# Nanobody substitutions at the interface with a UbiC transcription regulator-associated domain

The target is a UbiC transcription regulator-associated domain-containing protein from Lactobacillus.

Target sequence: MRENDPVYEIIRLRLLNDEPLVIEHTYMPVSQVPALSKRILEGSIYSYLHKKLHIKFGGVFRRIKADLPDKYDRQYLGANESTPILEIEQIVWTNSGVNLEYSRSRNL

Starting nanobody, numbered sequentially along the chain: EVQLVESGGGVVQPGGSLRLSCAASGFTSSESLMYWYRQAAGIERELIASIFSSGGTRYADSVKGRFTISRDNSENTMYLQMNSLRAEDTGLYYCVKLSVRGGSALLADKVWGQGTLVTVSS

Structure prediction before any mutation:
Amino acid sequence: MRENDPVYEIIRLRLLNDEPLVIEHTYMPVSQVPALSKRILEGSIYSYLHKKLHIKFGGVFRRIKADLPDKYDRQYLGANESTPILEIEQIVWTNSGVNLEYSRSRNL
Amino acid sequence: EVQLVESGGGVVQPGGSLRLSCAASGFTSSESLMYWYRQAAGIERELIASIFSSGGTRYADSVKGRFTISRDNSENTMYLQMNSLRAEDTGLYYCVKLSVRGGSALLADKVWGQGTLVTVSS
Repeated sequence: MRENDPVYEIIRLRLLNDEPLVIEHTYMPVSQVPALSKRILEGSIYSYLHKKLHIKFGGVFRRIKADLPDKYDRQYLGANESTPILEIEQIVWTNSGVNLEYSRSRNL
Repeated sequence: EVQLVESGGGVVQPGGSLRLSCAASGFTSSESLMYWYRQAAGIERELIASIFSSGGTRYADSVKGRFTISRDNSENTMYLQMNSLRAEDTGLYYCVKLSVRGGSALLADKVWGQGTLVTVSS
């Protein structure tokens, strides 16, 4: 990916039993994920990539760490100052080595 | 078209009470995360109360025990009951909504009302 290539920035809350548990920051290159729509974001992005765009996945890198809540965790997850947070940082690429996703999720 | 209209703000003495309303149109509030924010002059907006579609609630420490968020799904209306008001509660109070679909909500889809002013002064 070139330094100046445009990316989508997607921020989502994930719920379990109607309570927010995860906040995700996701970045995807516009060139690799054309016509990304609100309807697609409300469903399975990876189903769209596979079934409509026919993208072949190559691999994933993940880094996992424990952390204390930041402003977003307190604001949207309702975490207090000492609530443990699990952060998962992720990079996904195609079988040809092209980056598809960089993301960070923050989990209660 | 989605709209949120706050009402019920006004001038009240310390120790008094107000009930704010947020009338929602263009969506069903029972399928949304809904919030009350407030903003004092010169300060960033502060999240003070949340209500989830389950009926669960959360409050900022600054208002816990004094404020109560509730929702009437038949009227598509959210409320904030504010008791034991203090001078520091003065500010513009906003109703905010996030739609939930498929177990998630997009923060870019946050909808804000115009706000209703609460003034606590003696």

All structures and binding outcomes here are computational estimates, and none has been measured.

## CDR2 and the CDR3 strand

The first candidate carries S53R, in CDR2, and S104I, in CDR3. S53 hydrogen-bonds to target loop residue D18, and S104 rests on target strand residue R14. The pair pushes predicted binding upward, and both substitutions are kept. R53 forms a salt bridge with target D18, while I104 lies against target R12 and E42. Either charge pairing or added nonpolar contact could be responsible.

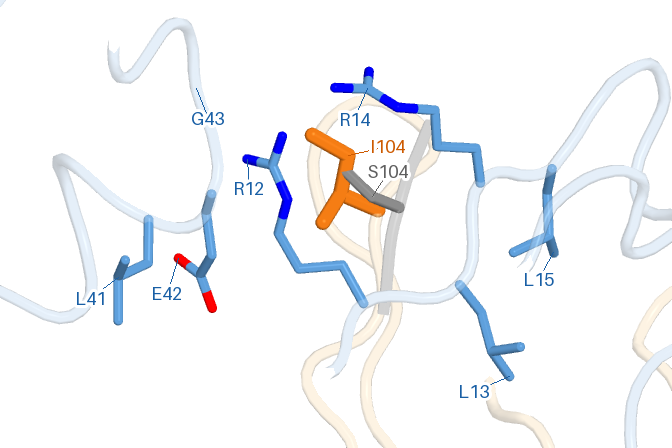
S104I near target R12, R14 and E42, with the old side chain gray, the new one orange and target residues blue. Throughout, dashed lines are the polar contacts of just the one model drawn; only those that persist from model to model count as bonds in the text.

Next come S54R and L107Y. S54 hydrogen-bonds to target D18 and E19, and L107 sits among target I11, L13 and Y76. In modelled binding, the advantage goes to the best design so far. R54 gains a salt bridge to target D18 but gives up the serine's hydrogen bonds, and Y107 loses target L13. Either loss may outweigh the new charge pair.

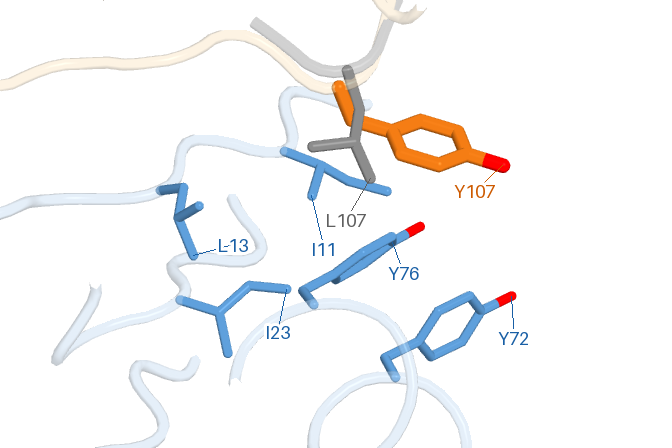
L107Y among target I11, L13 and Y76.

R101I and D109Y replace CDR3 residues that form salt bridges with target helix residues E42 and K38, respectively. This candidate is predicted to bind about as well as the best design so far and is not kept. Each new side chain still touches its predecessor's partner. Packing, together with relief of repulsion between D109 and target E42, may offset the lost bridges.

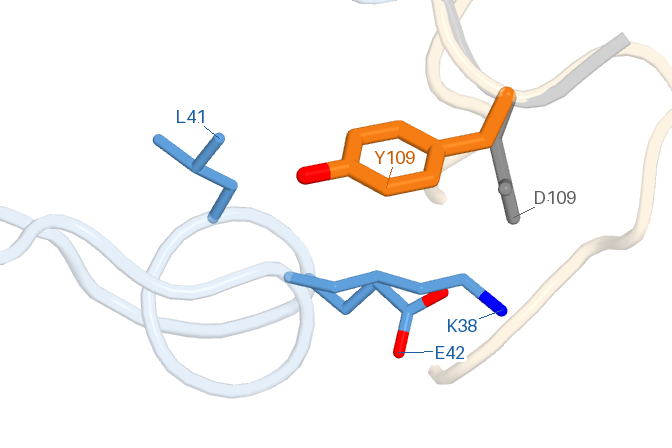
D109Y beside target K38, L41 and E42.

## CDR1 and the CDR3 glycines

G102N adds a side chain where the binder has no lasting target contact. Checked in silico, it looks like a wash, and glycine stays. N102 hydrogen-bonds to the backbone of target E42, a bond that may do little more than replace one to water.

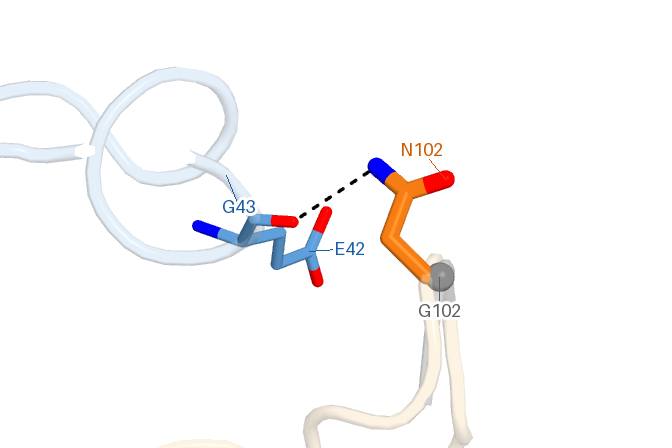
G102N beside target E42 and G43.

G103N alters a residue whose backbone pairs with that of target L15. If tested, it is expected to come out level with the best design so far, and it is not kept. N103 preserves the pairing and also touches target L15. Because this bond involves only main-chain atoms, the side chain probably matters little.

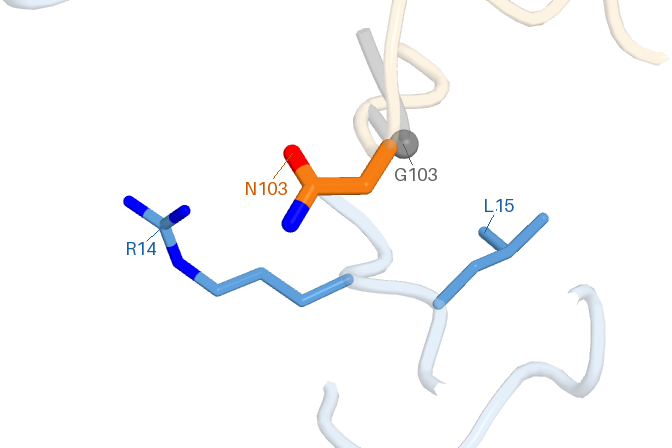
G103N beside target R14 and L15.

Y35V and G103Y change a CDR1 tyrosine lying against target Y76 and the glycine paired with target L15. Together they push predicted binding downward. Y103 keeps the backbone bond, but V35 no longer reaches the target, and binder L33 loses target L15. The loss of aromatic packing on the target helix is a plausible cause.

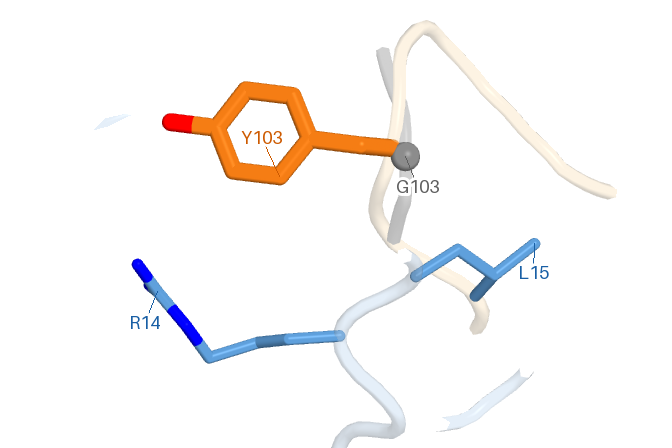
G103Y beside target R14 and L15.

S29L, in CDR1, is combined with G102N; neither original residue has a persistent target contact. The computed binding comparison favors this candidate, and both substitutions carry forward. N102 again bonds to the backbone of target E42, while L29 makes no stable contact. Since G102N alone is neutral, S29L appears to contribute, by itself or in combination, but the contacts do not show how.

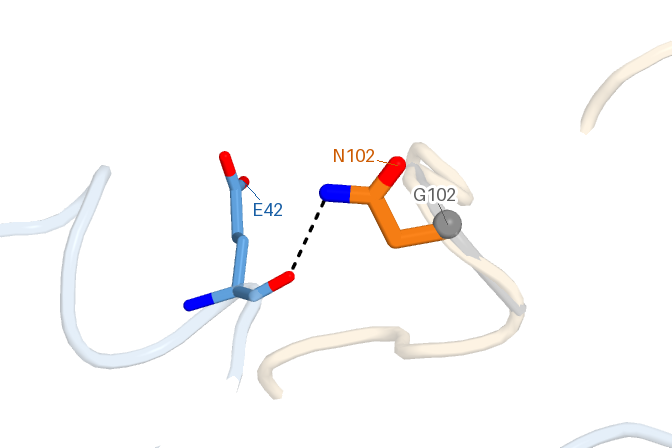
G102N beside target E42.

G103Y now appears alone, opposite target L15. Its predicted binding matches that of the best design so far, and glycine stays. Y103 holds the backbone bond and leans on target L15. This tolerance points to Y35V as the likelier liability in the earlier pair.

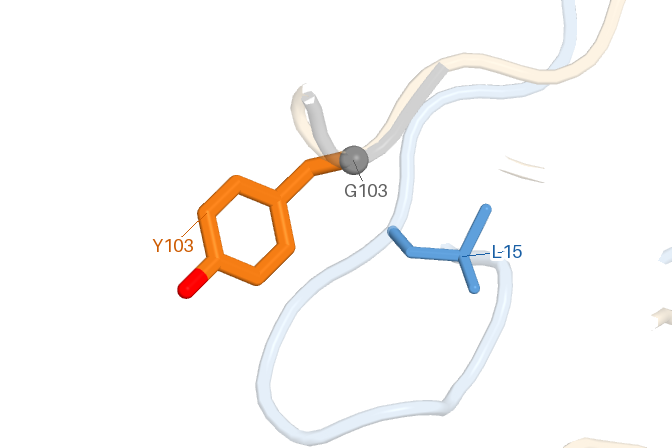
G103Y beside target L15.

## The nonpolar surface around target L13 and Y76

L98F enlarges a CDR3 residue that only grazes target L13. In silico it looks like an upgrade, and it is kept. F98 packs against both L13 and Y76 of the target, and binder Y35 and Y37 gain hydrogen bonds to the backbone of target Y76 and Q75, respectively, although a few other contacts lapse. The ring probably fills space between strand and helix that leucine leaves open.

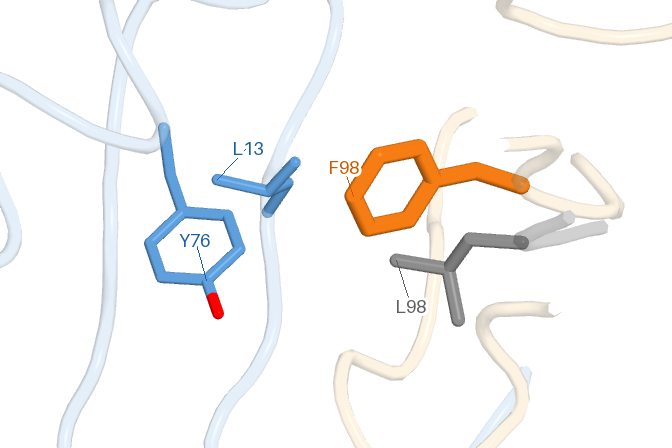
L98F with target L13 and Y76.

I104W and L107F make two aliphatic positions aromatic. I104 touches target R12, E42 and G43, and L107 touches target I11, L13, Y72 and Y76. In a binding test, this candidate is expected to fall behind the best design so far. Both rings keep those contacts and add more, W104 with target R14 and E24, and F107 with target I23. However, binder R101 loses its salt bridge to target E42, suggesting that the bulk disturbs the surrounding fit.

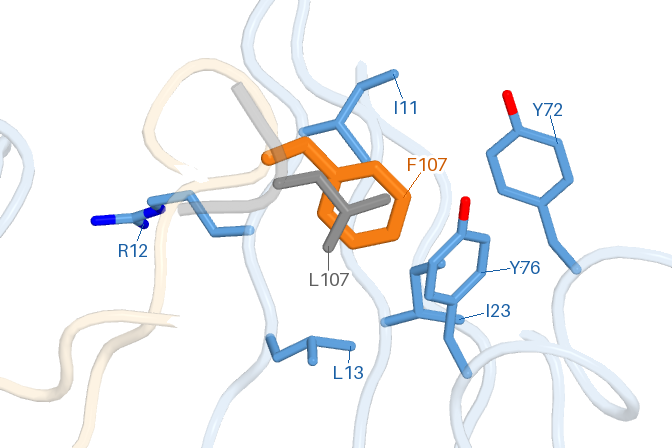
L107F among target I11, L13, I23, Y72 and Y76.

L107V shortens the leucine on that same patch. The substitution moves predicted binding essentially nowhere, and leucine stays. V107 loses target Y72 but retains I11, L13 and Y76, so a smaller aliphatic group seems sufficient.

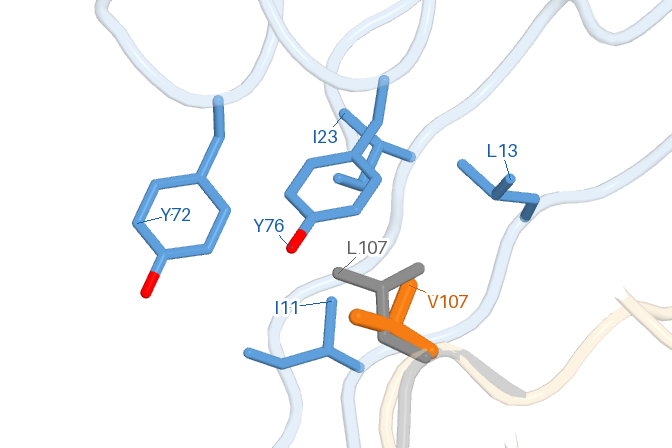
L107V among target I11, L13, Y72 and Y76.

## The target strand and the loop around D18

L33W and G103Q alter a CDR1 leucine resting on target P20 and the glycine paired with target L15. In modelled binding, the best design so far has a large advantage. W33 extends to target L13 and Q103 keeps the backbone bond, but binder Y35 and L47 stop packing against target Y76. As position 103 accepts asparagine and tyrosine, crowding by tryptophan is the likelier cause, though it is not isolated.

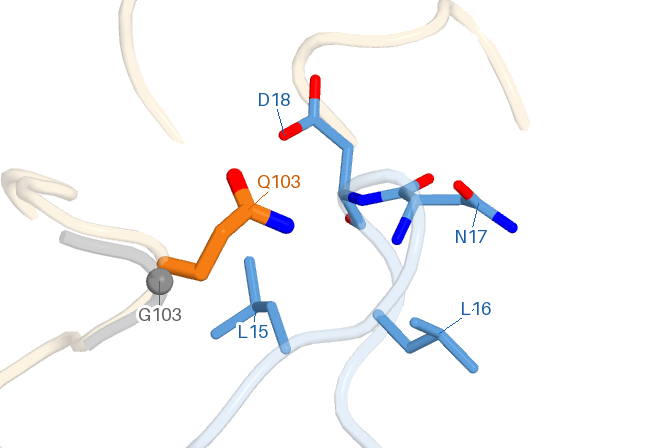
G103Q near target L15, L16, N17 and D18.

R58E is paired with G103A. R58, in CDR2, forms a salt bridge with target E19 and hydrogen bonds to the backbone of target P20 and L77, while G103 pairs with target L15. This candidate is predicted to bind far worse than the best design so far. A103 retains its backbone bond, but the nanobody shifts on the target, and E58 touches target R74 and G78 instead of the arginine's partners. Glutamate cannot donate those hydrogen bonds and would repel target E19, which probably explains much of the drop.

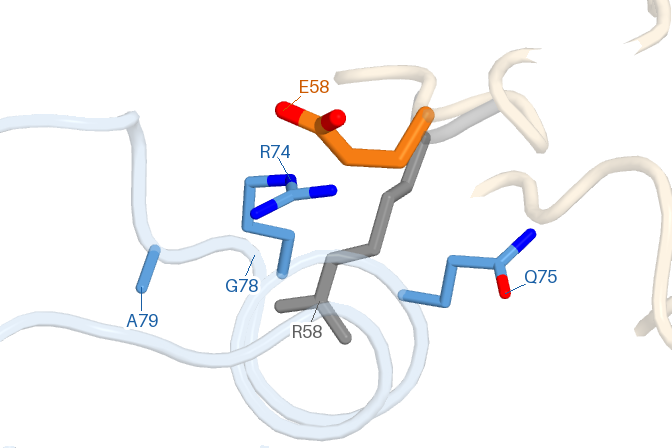
R58E near target R74, Q75 and G78, with the old binder laid onto the new pose.

F52Y and D109L change a CDR2 ring covering target D18, E19 and P20, and the aspartate bridging to target K38. Computationally the pair looks like an even trade, and it is not kept. Y52 and L109 touch those same residues, although the salt bridges to target K38 and E19 disappear. Removing a negative charge near target E42 may compensate. The result also hints that binder R58 offers more than its bridge to E19.

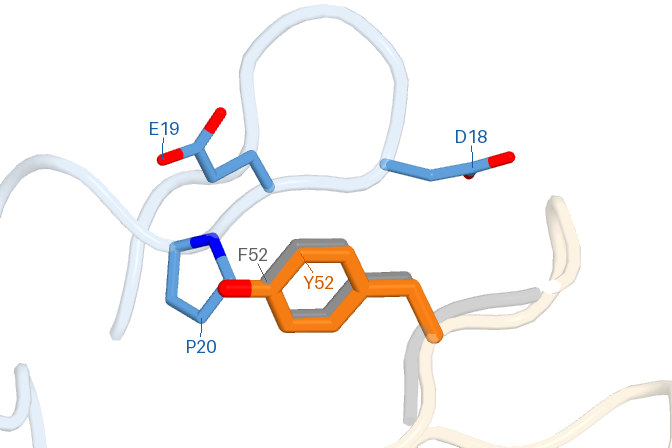
F52Y beside target D18, E19 and P20.

A105W and L107W replace residues whose backbones pair with target L13 and I11, respectively. If tested, the candidate is expected to finish far behind the best design so far. Both backbone bonds persist, but W107 loses target L13 and Y72, and binder Y35 and Y37 lose their hydrogen bonds to the target helix. One or both indoles are probably too large for this surface.

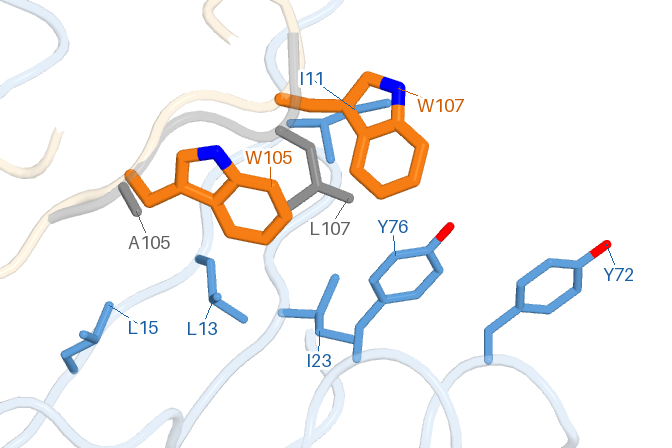
L107W and A105W among target I11, L13, L15, Y72 and Y76.

R53H and L107Y replace the arginine bridging to target D18 and the leucine on target I11, L13, Y72 and Y76. The pair pushes predicted binding sharply downward. H53 still touches target D18 but forms no salt bridge, and Y107 gains a hydrogen bond to target Y76 while losing L13 and Y72. Binder R101 also loses its bridge to target E42. Lost charge pairing and poorer nonpolar fit may both contribute.

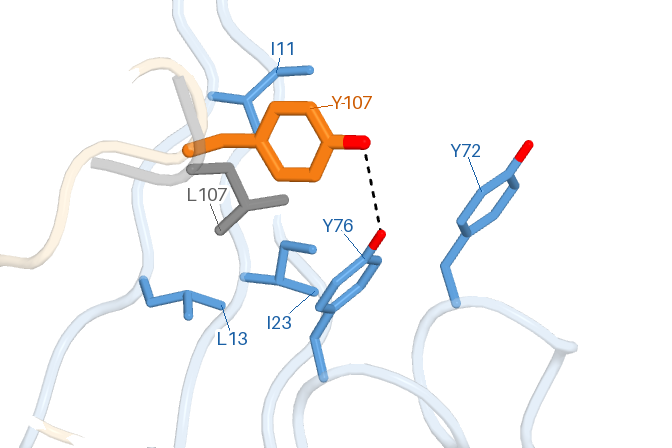
L107Y among target I11, L13, Y72 and Y76.

## The whole interface

The best design overall carries S29L, S53R, L98F, G102N and S104I. It is predicted to bind far better than the start, with a confidently modelled interface.

Final sequence: EVQLVESGGGVVQPGGSLRLSCAASGFTLSESLMYWYRQAAGIERELIASIFRSGGTRYADSVKGRFTISRDNSENTMYLQMNSLRAEDTGLYYCVKFSVRNGIALLADKVWGQGTLVTVSS

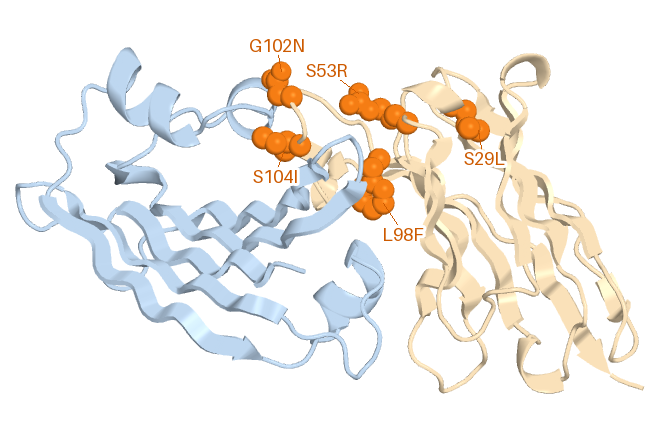
The final complex, with the target pale blue, the binder pale orange and side chains that differ from the start as orange spheres.

The predictions favor a binder whose backbone at 103, 105 and 107 pairs with target L15, L13 and I11. Beside that strand, they favor aromatic packing on target Y76 from F98, the only substitution that helps alone, and probably from Y35. Position 107 suits an aliphatic residue, leucine or valine. Arginines at 53 and 58 complement the acidic target residues D18 and E19. Support for R53, I104, L29 and N102 comes from paired substitutions, so their individual shares remain uncertain. Position 103 accepts larger side chains, and 52, 101 and 109 tolerate the replacements tried.

The predictions disfavor an acid at 58, a short side chain at 35, aromatic rings at 107, and tryptophan at 33, 104 or 105, although each appears only alongside another substitution. Added bulk seems to help where it fills a gap, and is best avoided where it displaces neighboring contacts.